# Reading an interface one change at a time: a minibinder against an oxepin-CoA hydrolase

The target is oxepin-CoA hydrolase / 3-oxo-5,6-dehydrosuberyl-CoA semialdehyde dehydrogenase from Cyclonatronum, and the sequence shown may be one domain of it.

Target sequence: MTLHELAQHIDKLQADTQPRWGKMTAQHMVEHLTSTLLLATGKNDVKVYTPQNQLAQMRAFLMSDKPIPRGVVSPAVGSELPKLRNESFEAAVSEFKAELSDFVAYYEANPEAVHINPAFGELSFPEWEQFMKKHFTHHFEQFGLLG

Starting binder sequence: EEKKYKEVVRLTVSYEDEEEKEELLAFLTFFAFFVEYFLDEKLKGLNFKLTATVTNSGGKITITISLEFDKTDEDVVIPVIKEVEKFFSALFKQ

This is the structural model for those sequences.
Amino acid sequence: MTLHELAQHIDKLQADTQPRWGKMTAQHMVEHLTSTLLLATGKNDVKVYTPQNQLAQMRAFLMSDKPIPRGVVSPAVGSELPKLRNESFEAAVSEFKAELSDFVAYYEANPEAVHINPAFGELSFPEWEQFMKKHFTHHFEQFGLLG
Amino acid sequence: EEKKYKEVVRLTVSYEDEEEKEELLAFLTFFAFFVEYFLDEKLKGLNFKLTATVTNSGGKITITISLEFDKTDEDVVIPVIKEVEKFFSALFKQ
Repeated sequence: MTLHELAQHIDKLQADTQPRWGKMTAQHMVEHLTSTLLLATGKNDVKVYTPQNQLAQMRAFLMSDKPIPRGVVSPAVGSELPKLRNESFEAAVSEFKAELSDFVAYYEANPEAVHINPAFGELSFPEWEQFMKKHFTHHFEQFGLLG
Repeated sequence: EEKKYKEVVRLTVSYEDEEEKEELLAFLTFFAFFVEYFLDEKLKGLNFKLTATVTNSGGKITITISLEFDKTDEDVVIPVIKEVEKFFSALFKQ
């Protein structure tokens, strides 16, 4: 399944869709995914938190075909939810779709660009695609969008 | 007679502001996914129950990995848990 095909499942999401686990609302989830697209295109910056000597093992996980294990980690981003950035759920979904299109266009124009992921270090476009596939799959499963 | 052993590996990290909290939560969540992947690969074929949580309270974030396994698998499981402890101790130079 391509990243584009996977991302189309967002169309099943409603503002009041409840997560199967965790405390995230639908709008928080969408804004969370969009934030990683902003990192991938260099619009935001973060440092690498993974120690240098562990990056190879983290990247092996990233590039594996194995999905993120479901239901073993409590994926609630803390006990307090971040502030919402968009005025509405519909605006958040619109931004997600725009930033996903920009992600593809950005790397078409800048095929050698790399940007930092806080867990995996500097990622190229194929590595960012793999990250997005795992990340979208995990959160789409969290909200029952994949079955 | 014998039953299950349970081992818990825990890391607690403090943060100073909201931006650092958000970055650490995101990182630690993916780190926990990596630990789950690592344990699933290293303990493939064994009977075990793995629980991982990332919680935030009182200016601190805690990762807790809990692994329940058959006593008869102790010689295989304990060394793998020690590898997870090494991953945790390398974070933030603990």

Everything here is computed, not measured: a structure prediction model supplies the structures, and its score for the interface, rather than any laboratory assay, decides how each change is judged.

## The second strand and the middle of helix 1

The first step makes two changes to the binder: leucine 50 to isoleucine, on strand 2, and lysine 86 to aspartate, on helix 2. Binding after this pair is predicted to be about the same, so the working design stays as it is. Leu50 only grazes the target's Val72, and isoleucine at 50 grazes the neighboring Gly71 instead. Residue 86 is at the edge of the target's Gln54 with either side chain, while the binder's Ala52 gains contact with Val72. Both changes probably matter little because both side chains sit at the margin of the interface, where even a reversal of charge goes almost unnoticed.

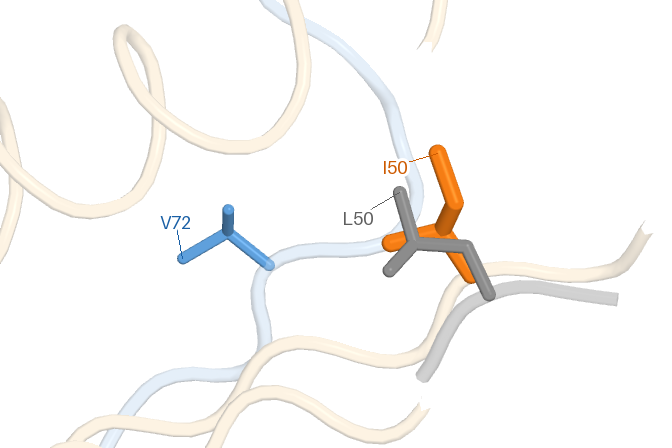
Leucine 50 to isoleucine beside the target's Val72, with the old side chain in gray, the new one in orange and the target's residue in blue. Each close-up shows one of several predicted models, with close polar atoms joined by dashes; the text follows the consensus of the predictions, so the two can differ.

The next step is phenylalanine 33 to tyrosine, in the middle of helix 1. Next to the working design, the tyrosine variant is predicted to bind the target about equally well, and it is not carried forward. Phe33 rests against the target's Phe61, Ile68 and His138. Tyrosine keeps all three, reaches Val72 and Val73 as well, and forms a hydrogen bond with His138. On contacts alone this looks like a gain. One plausible reason that none appears is that the added hydroxyl must give up water to sit in a largely greasy setting, which could offset the new bond.

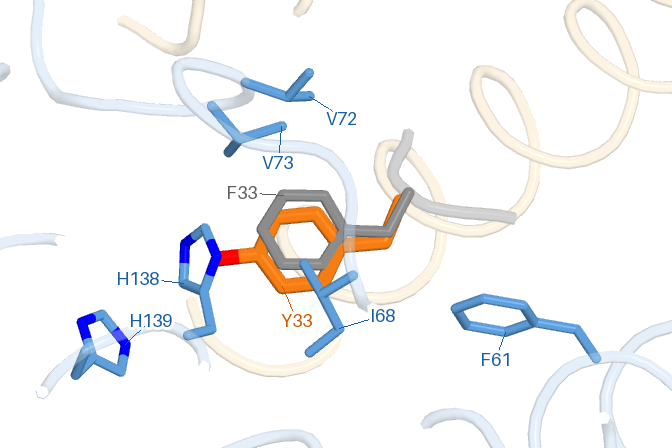
Phenylalanine 33 to tyrosine, with the target's Phe61, Ile68, Val72, Val73 and His138 among the residues drawn.

## The C-terminal end, near Pro51

Two neighbors change together here: alanine 90 to isoleucine, at the end of helix 2, and leucine 91 to alanine, in the loop that follows. Against the target, this form is predicted to perform worse than the working design, which is kept. Ala90 makes only light contact with the target's Pro51 and Gln54, whereas Leu91 lies firmly against Pro51. After the swap, Ile90 takes up a firm contact with Pro51 and Ala91 still touches it. The greasy bulk has in effect moved one residue along, and the likely inference is that it serves less well there, though the pair cannot be separated.

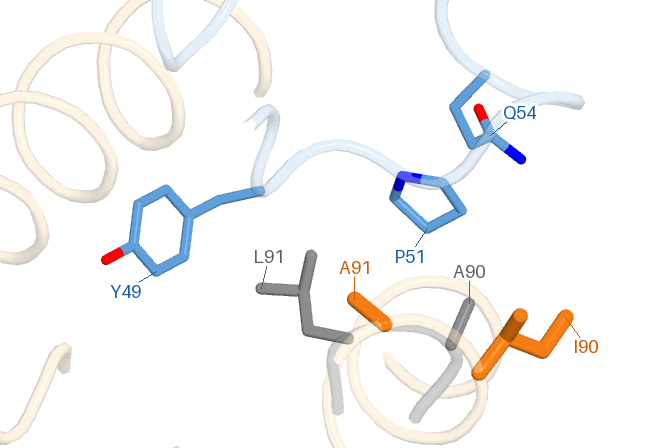
Alanine 90 to isoleucine and leucine 91 to alanine, near the target's Tyr49, Pro51 and Gln54.

The following step pairs leucine 91 to tyrosine with a distant change, tyrosine 37 to valine, toward the far end of helix 1. The effect of the pair on binding, judged against the working design, is predicted to be a large reduction, and neither change is kept. Tyr37 normally touches the target's Phe61, Ser64 and Lys66, and Leu91 touches Pro51. With both replaced, the model can no longer settle on a reliable placement of the binder, so there are no new contacts to interpret. Valine is much smaller than tyrosine and has no ring or hydroxyl, which may contribute, but this step alone cannot say which change does the damage.

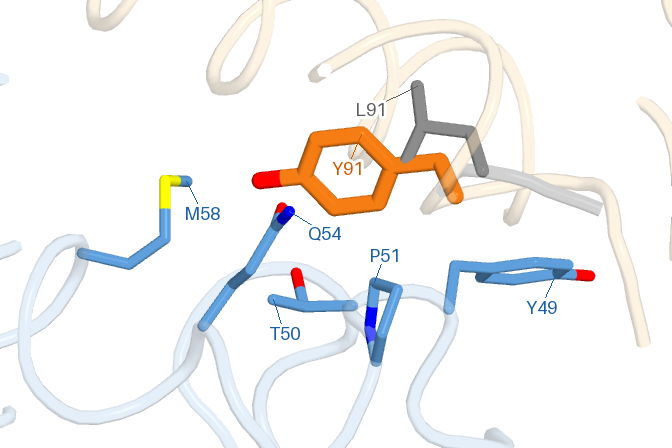
Leucine 91 to tyrosine, with the target's Tyr49, Thr50, Pro51, Gln54 and Met58 drawn.

## Along the loop from Pro69 to Val77

Glutamate 36, on helix 1, faces the target's Pro69, Val72 and Val73, and here it becomes methionine. With this change, binding is predicted to come out weaker than for the working design, and the glutamate stays. A greasy side chain might seem the natural partner for a proline and two valines, yet Met36 keeps only Pro69. Elsewhere, the binder's Tyr37 loses Ser64, while the backbone of Val54 gains a hydrogen bond with the backbone of Ser74. The lost valine contacts fit the weaker prediction, and suggest that greasiness by itself does not secure a place on this loop.

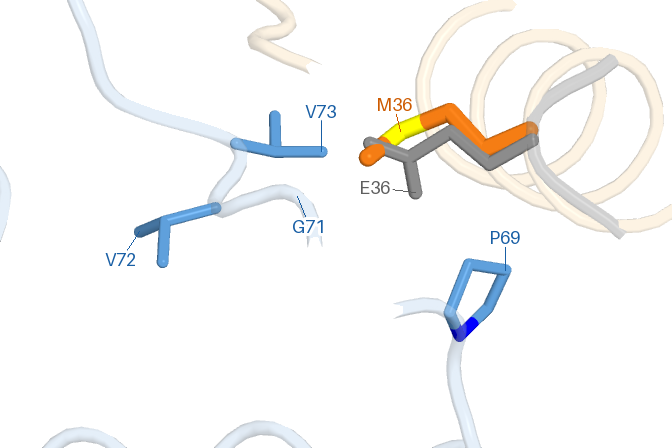
Glutamate 36 to methionine, facing the target's Pro69, Gly71, Val72 and Val73.

Two changes come next: valine 54 to isoleucine, on strand 2, and lysine 86 to methionine, on helix 2. In terms of binding the target, the pair presumably leaves the binder on a par with the working design, which remains unchanged. Val54 lies lightly along Ser74 and Ala76 of the target, and isoleucine shifts that light contact to Pro75. Residue 86 again does no more than skirt Gln54. Isoleucine adds just one carbon to valine, so a small effect is unsurprising where the contact is this slight.

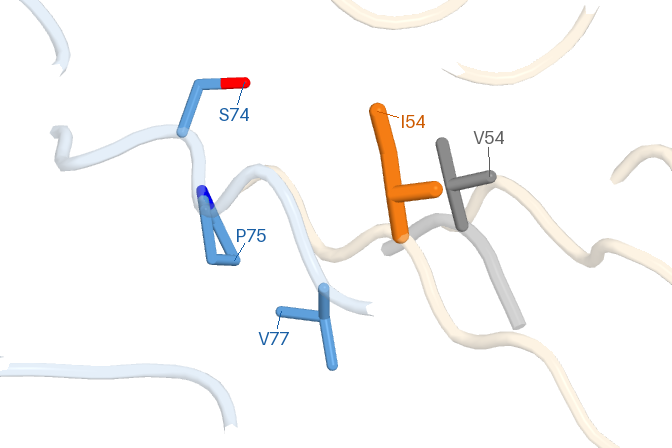
Valine 54 to isoleucine, beside the target's Ser74, Pro75 and Val77.

Leucine 50, on strand 2, now becomes tyrosine, a far larger side chain. Binding after the change is predicted to be about the same, and leucine is retained. The passing contact with the target's Val72 becomes a substantial one, but no benefit follows. The contacts do not explain why. One possibility is that the ring stays partly exposed to water, so that covering a single valine is worth little.

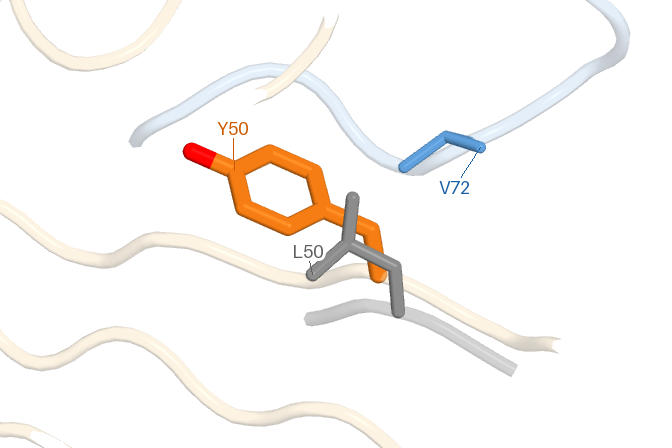
Leucine 50 to tyrosine, beside the target's Val72.

## Helix 1 and the loop beyond it

This step changes two residues near the start of the binding stretch of helix 1: leucine 25 to tryptophan and phenylalanine 27 to tyrosine. Next to the working design, the double variant is predicted to bind the target worse, so both original residues stay. Leu25 has no lasting contact with the target, and Trp25 finds Pro75. Residue 27 touches Tyr49, Thr50, Pro118 and Ala119 of the target both before and after. Nothing in the contacts accounts for the loss. The added hydroxyl at 27 may be poorly suited to a mostly greasy patch, but the bulky tryptophan could equally be at fault.

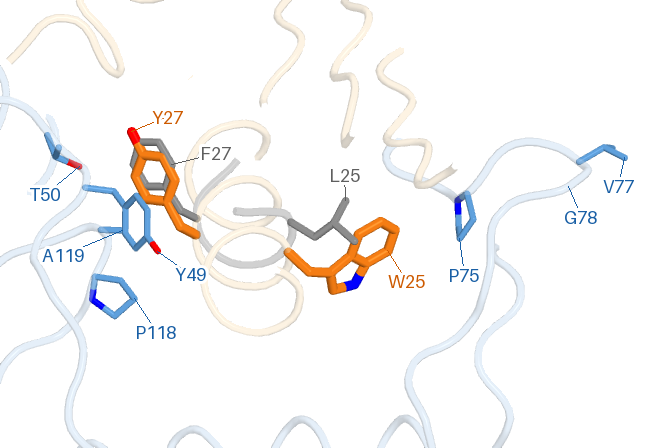
Leucine 25 to tryptophan and phenylalanine 27 to tyrosine, with target residues including Tyr49, Thr50, Pro75, Pro118 and Ala119.

Lysine 44 sits in the loop after helix 1, close to the target's Lys66, and the change is to leucine. Against the target, the leucine form is predicted to perform worse than the working design, which keeps its lysine. Two positive charges near each other should repel, so removing one looks sensible on paper. Leu44, however, makes no lasting contact with the target. The contacts therefore leave the loss unexplained, though a greasy side chain left without a partner may carry a cost of its own.

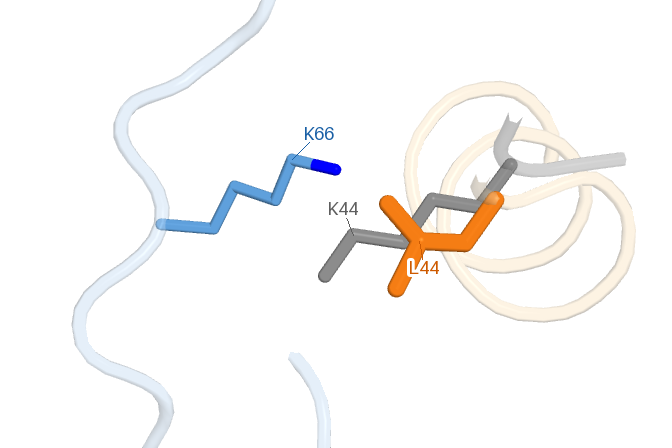
Lysine 44 to leucine, near the target's Lys66.

Strand 2 returns with leucine 50 to methionine. The effect on binding, judged against the working design, is predicted to be roughly neutral, and the change is not adopted. Met50 makes the same light contact with the target's Val72 that leucine does, and the binder's Thr55 picks up Ala76. The two side chains are alike in size and greasiness, which probably explains the small effect.

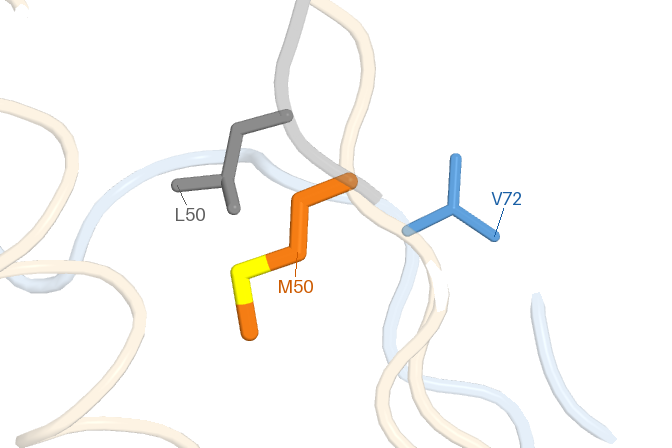
Leucine 50 to methionine, beside the target's Val72.

Tyrosine 37, on helix 1, becomes isoleucine, with no other change alongside it. With isoleucine here, binding is predicted to come out weaker than for the working design, and tyrosine is kept. Tyr37 touches the target's Phe61, Ser64 and Lys66. Isoleucine holds on to Phe61 and Lys66 and trades Ser64 for Pro69, while the binder's Phe33 loses its contact with Phe61. Isoleucine offers neither an aromatic ring nor a hydroxyl, and that is the likeliest reason it falls short at a spot mixing greasy, polar and charged neighbors.

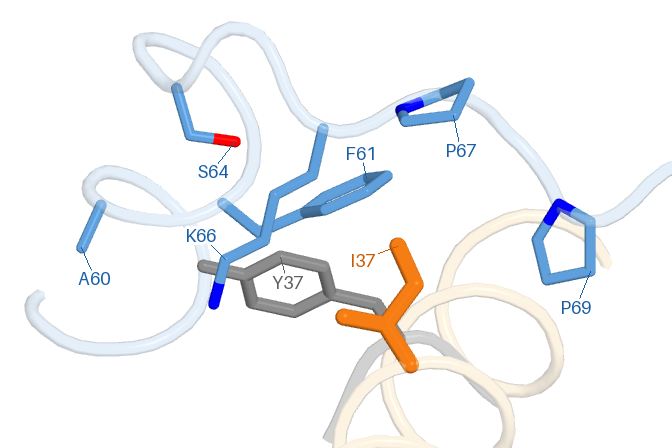
Tyrosine 37 to isoleucine, with the target's Phe61, Ser64, Lys66 and Pro69 among the residues drawn.

## The aromatic face of helix 1 and its neighbors

Phenylalanine 30 points at the target's Phe120, Phe131 and His135, and the change is to arginine. In terms of binding the target, it presumably makes the binder far inferior to the working design, which stays as it is. The model finds no dependable placement for the altered binder, so the old contacts have no successors to compare. The likely reason is that a positive charge is a poor substitute for a greasy ring among aromatic neighbors.

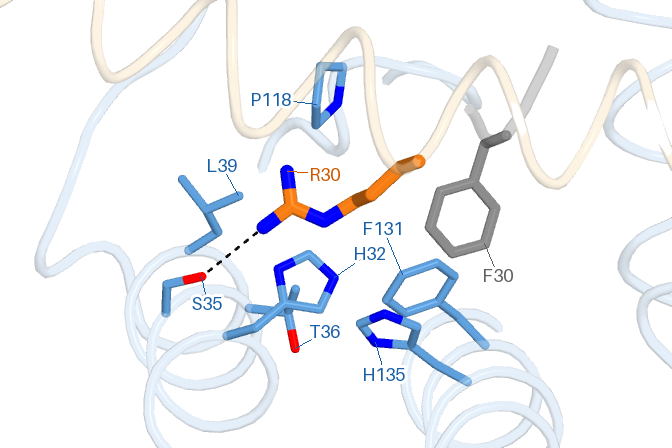
Phenylalanine 30 to arginine, with the target's His32, Leu39, Pro118, Phe131 and His135 among the residues drawn.

One residue along, phenylalanine 31 becomes tyrosine. Binding after this change is predicted to be stronger, and tyrosine 31 joins the working design. Phe31 only brushes the target's Gln54 and Met58. Tyr31 lies closely against both and adds a hydrogen bond with Gln54. The natural inference is that the hydroxyl gives polar Gln54 a partner, while the ring still suits Met58.

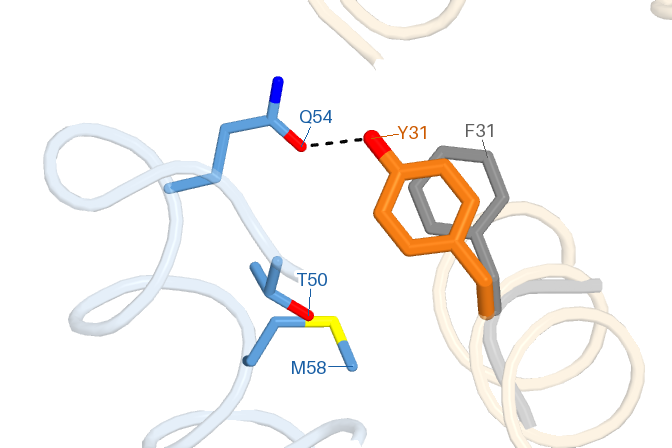
Phenylalanine 31 to tyrosine, beside the target's Thr50, Gln54 and Met58.

With tyrosine 31 in place, the next change is alanine 32 to tyrosine. Next to the working design, this variant is predicted to bind the target worse, and alanine remains. Ala32 just meets the target's Val72, whereas Tyr32 makes a fuller contact with Val73. A new contact accompanies a weaker prediction, then, perhaps because so large a side chain is hard to fit where alanine sat.

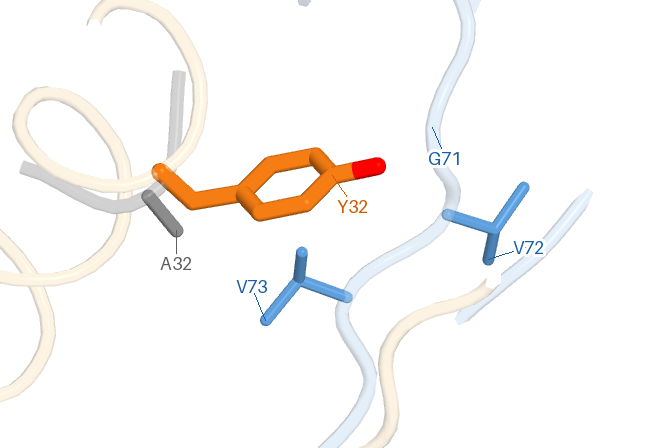
Alanine 32 to tyrosine, facing the target's Gly71, Val72 and Val73.

Two changes follow: alanine 32 to glutamate, and phenylalanine 87 to histidine on helix 2. Against the target, the double form is predicted to perform about on a par with the working design, and neither change is taken up. Glu32 meets Val72 as lightly as alanine does. Phe87 touches the target's Gln54 and Gln57, and its backbone forms a hydrogen bond with Gln54. Histidine gives up Gln57 but keeps the rest. That bond belongs to the backbone, so it can survive a change of side chain, which may help explain the small effect.

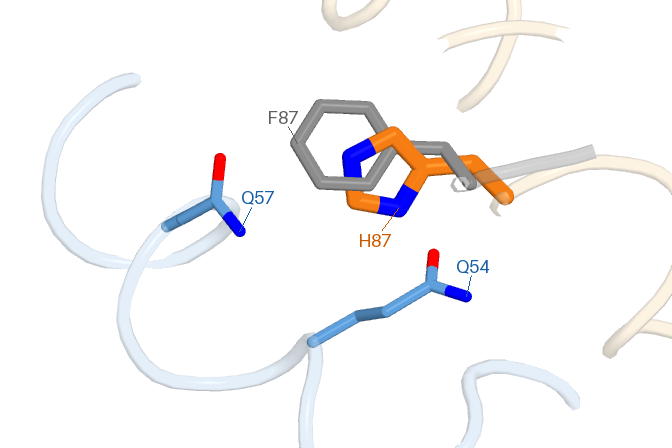
Phenylalanine 87 to histidine, beside the target's Gln54 and Gln57.

Asparagine now replaces two helix 1 residues at once: glutamate 23 and phenylalanine 34. The effect on binding, judged against the working design, is predicted to be a reduction, and both originals stay. Glu23 touches the target's Val46 and Tyr49 and has a hydrogen bond with Tyr49; Asn23 keeps only simple contact with Tyr49. Asn34 still meets Gln57, Met58 and Phe61, as phenylalanine does, and gains a hydrogen bond with Gln57. The binder's Phe87, meanwhile, loses Gln57. The new bond evidently does not compensate, plausibly because asparagine is smaller and less greasy than phenylalanine, but the shortened residue 23 may share the blame.

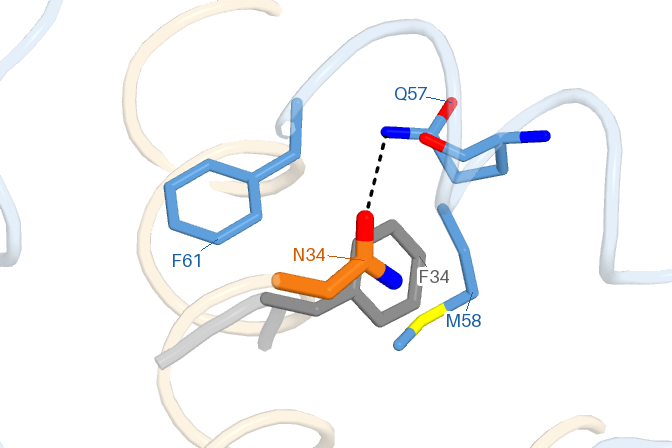
Phenylalanine 34 to asparagine, beside the target's Gln57, Met58 and Phe61.

Position 30 changes once more, this time from phenylalanine to tryptophan. With tryptophan here, binding is predicted to come out stronger than for the working design, which now carries tryptophan 30 as well as tyrosine 31. The new side chain keeps the target's Phe120, Phe131 and His135 and extends to Phe61 and Ile68. There are losses elsewhere: Glu23 no longer rests against Val46 and Tyr49, and the backbone of Asn56 gives up its hydrogen bond with Ser79. The larger aromatic surface probably outweighs them.

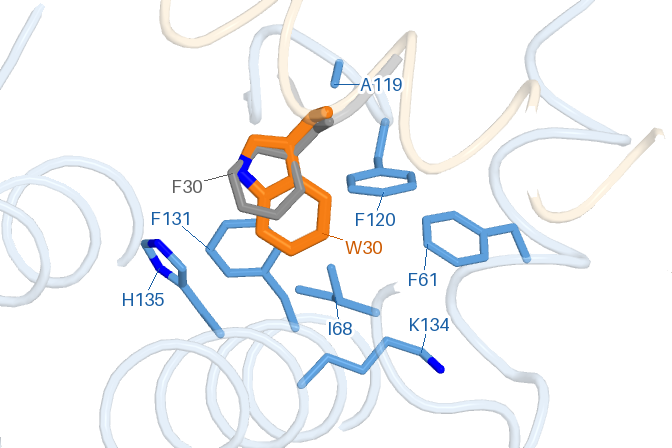
Phenylalanine 30 to tryptophan, with the target's Phe61, Ile68, Phe120, Phe131 and His135 among the residues drawn.

## The edge of strand 2, near Val77

Two neighbors on strand 2 change together: valine 54 to isoleucine and threonine 55 to isoleucine. In terms of binding the target, the pair presumably makes the binder superior to the working design, and both changes are carried forward. Ile54 has only light contacts, now with Val73, Ala76 and Val77. Residue 55 changes more: threonine has no lasting partner, while isoleucine settles against Val77. Farther away, Glu23 regains Val46 and Tyr49, and Asp40 forms a salt bridge with Lys66. A greasy side chain meeting a valine is a reasonable explanation, although the pair is never split.

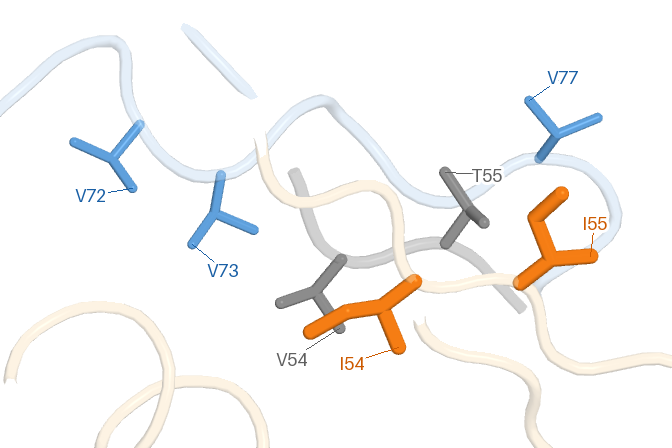
Valine 54 to isoleucine and threonine 55 to isoleucine, near the target's Val72, Val73 and Val77.

The overall best is therefore the design carrying tryptophan 30, tyrosine 31, isoleucine 54 and isoleucine 55, and it is predicted to bind far better than the starting design.

Final binder sequence: EEKKYKEVVRLTVSYEDEEEKEELLAFLTWYAFFVEYFLDEKLKGLNFKLTATIINSGGKITITISLEFDKTDEDVVIPVIKEVEKFFSALFKQ

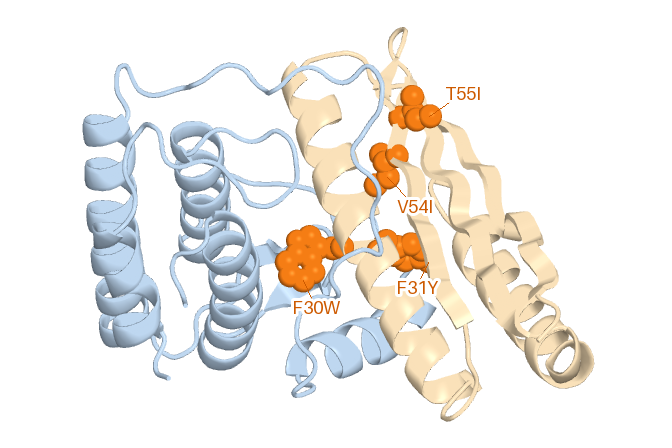
The whole final complex, with the target in pale blue, the binder in pale orange and the side chains that differ from the start shown as orange spheres.

## What this target wants from a binder

The predictions favor a binder whose helix 1 carries most of the interface. At its center, position 30 wants a large aromatic side chain against Phe61, Ile68, Phe120, Phe131 and His135: tryptophan is predicted to do better than phenylalanine, and arginine far worse. Position 31 favors tyrosine, which can serve both Gln54 and Met58. Position 33 accepts phenylalanine or tyrosine about equally. Position 37 favors tyrosine, since isoleucine alone is predicted to weaken binding.

Charge belongs at the rim. Asp40 and Glu41 both form salt bridges with Lys66 in the final model, though neither is tested by a change. Glu36 is favored over methionine, and Lys44 over leucine, even though simple ideas about greasy contact or charge repulsion would suggest otherwise.

On strand 2, position 50 tolerates leucine, methionine or tyrosine, and seemingly isoleucine, with little predicted effect. Isoleucines at 54 and 55 help as a pair. Isoleucine 54 shows no clear benefit in its earlier pairing with methionine 86, which hints that position 55 matters more, without proving it.

Several cautions rest on paired changes and stay provisional: keep Glu23 and Phe34 rather than two asparagines, keep Leu25 and Phe27, and keep leucine at 91 with a small residue at 90. Position 32 is better left small than filled with tyrosine.

The broadest lesson is that an added contact is not automatically a gain. The predictions favor new contacts that match their surroundings, as at 30 and 31, and give little credit to bulk or hydrogen bonds added without regard to what lies around them.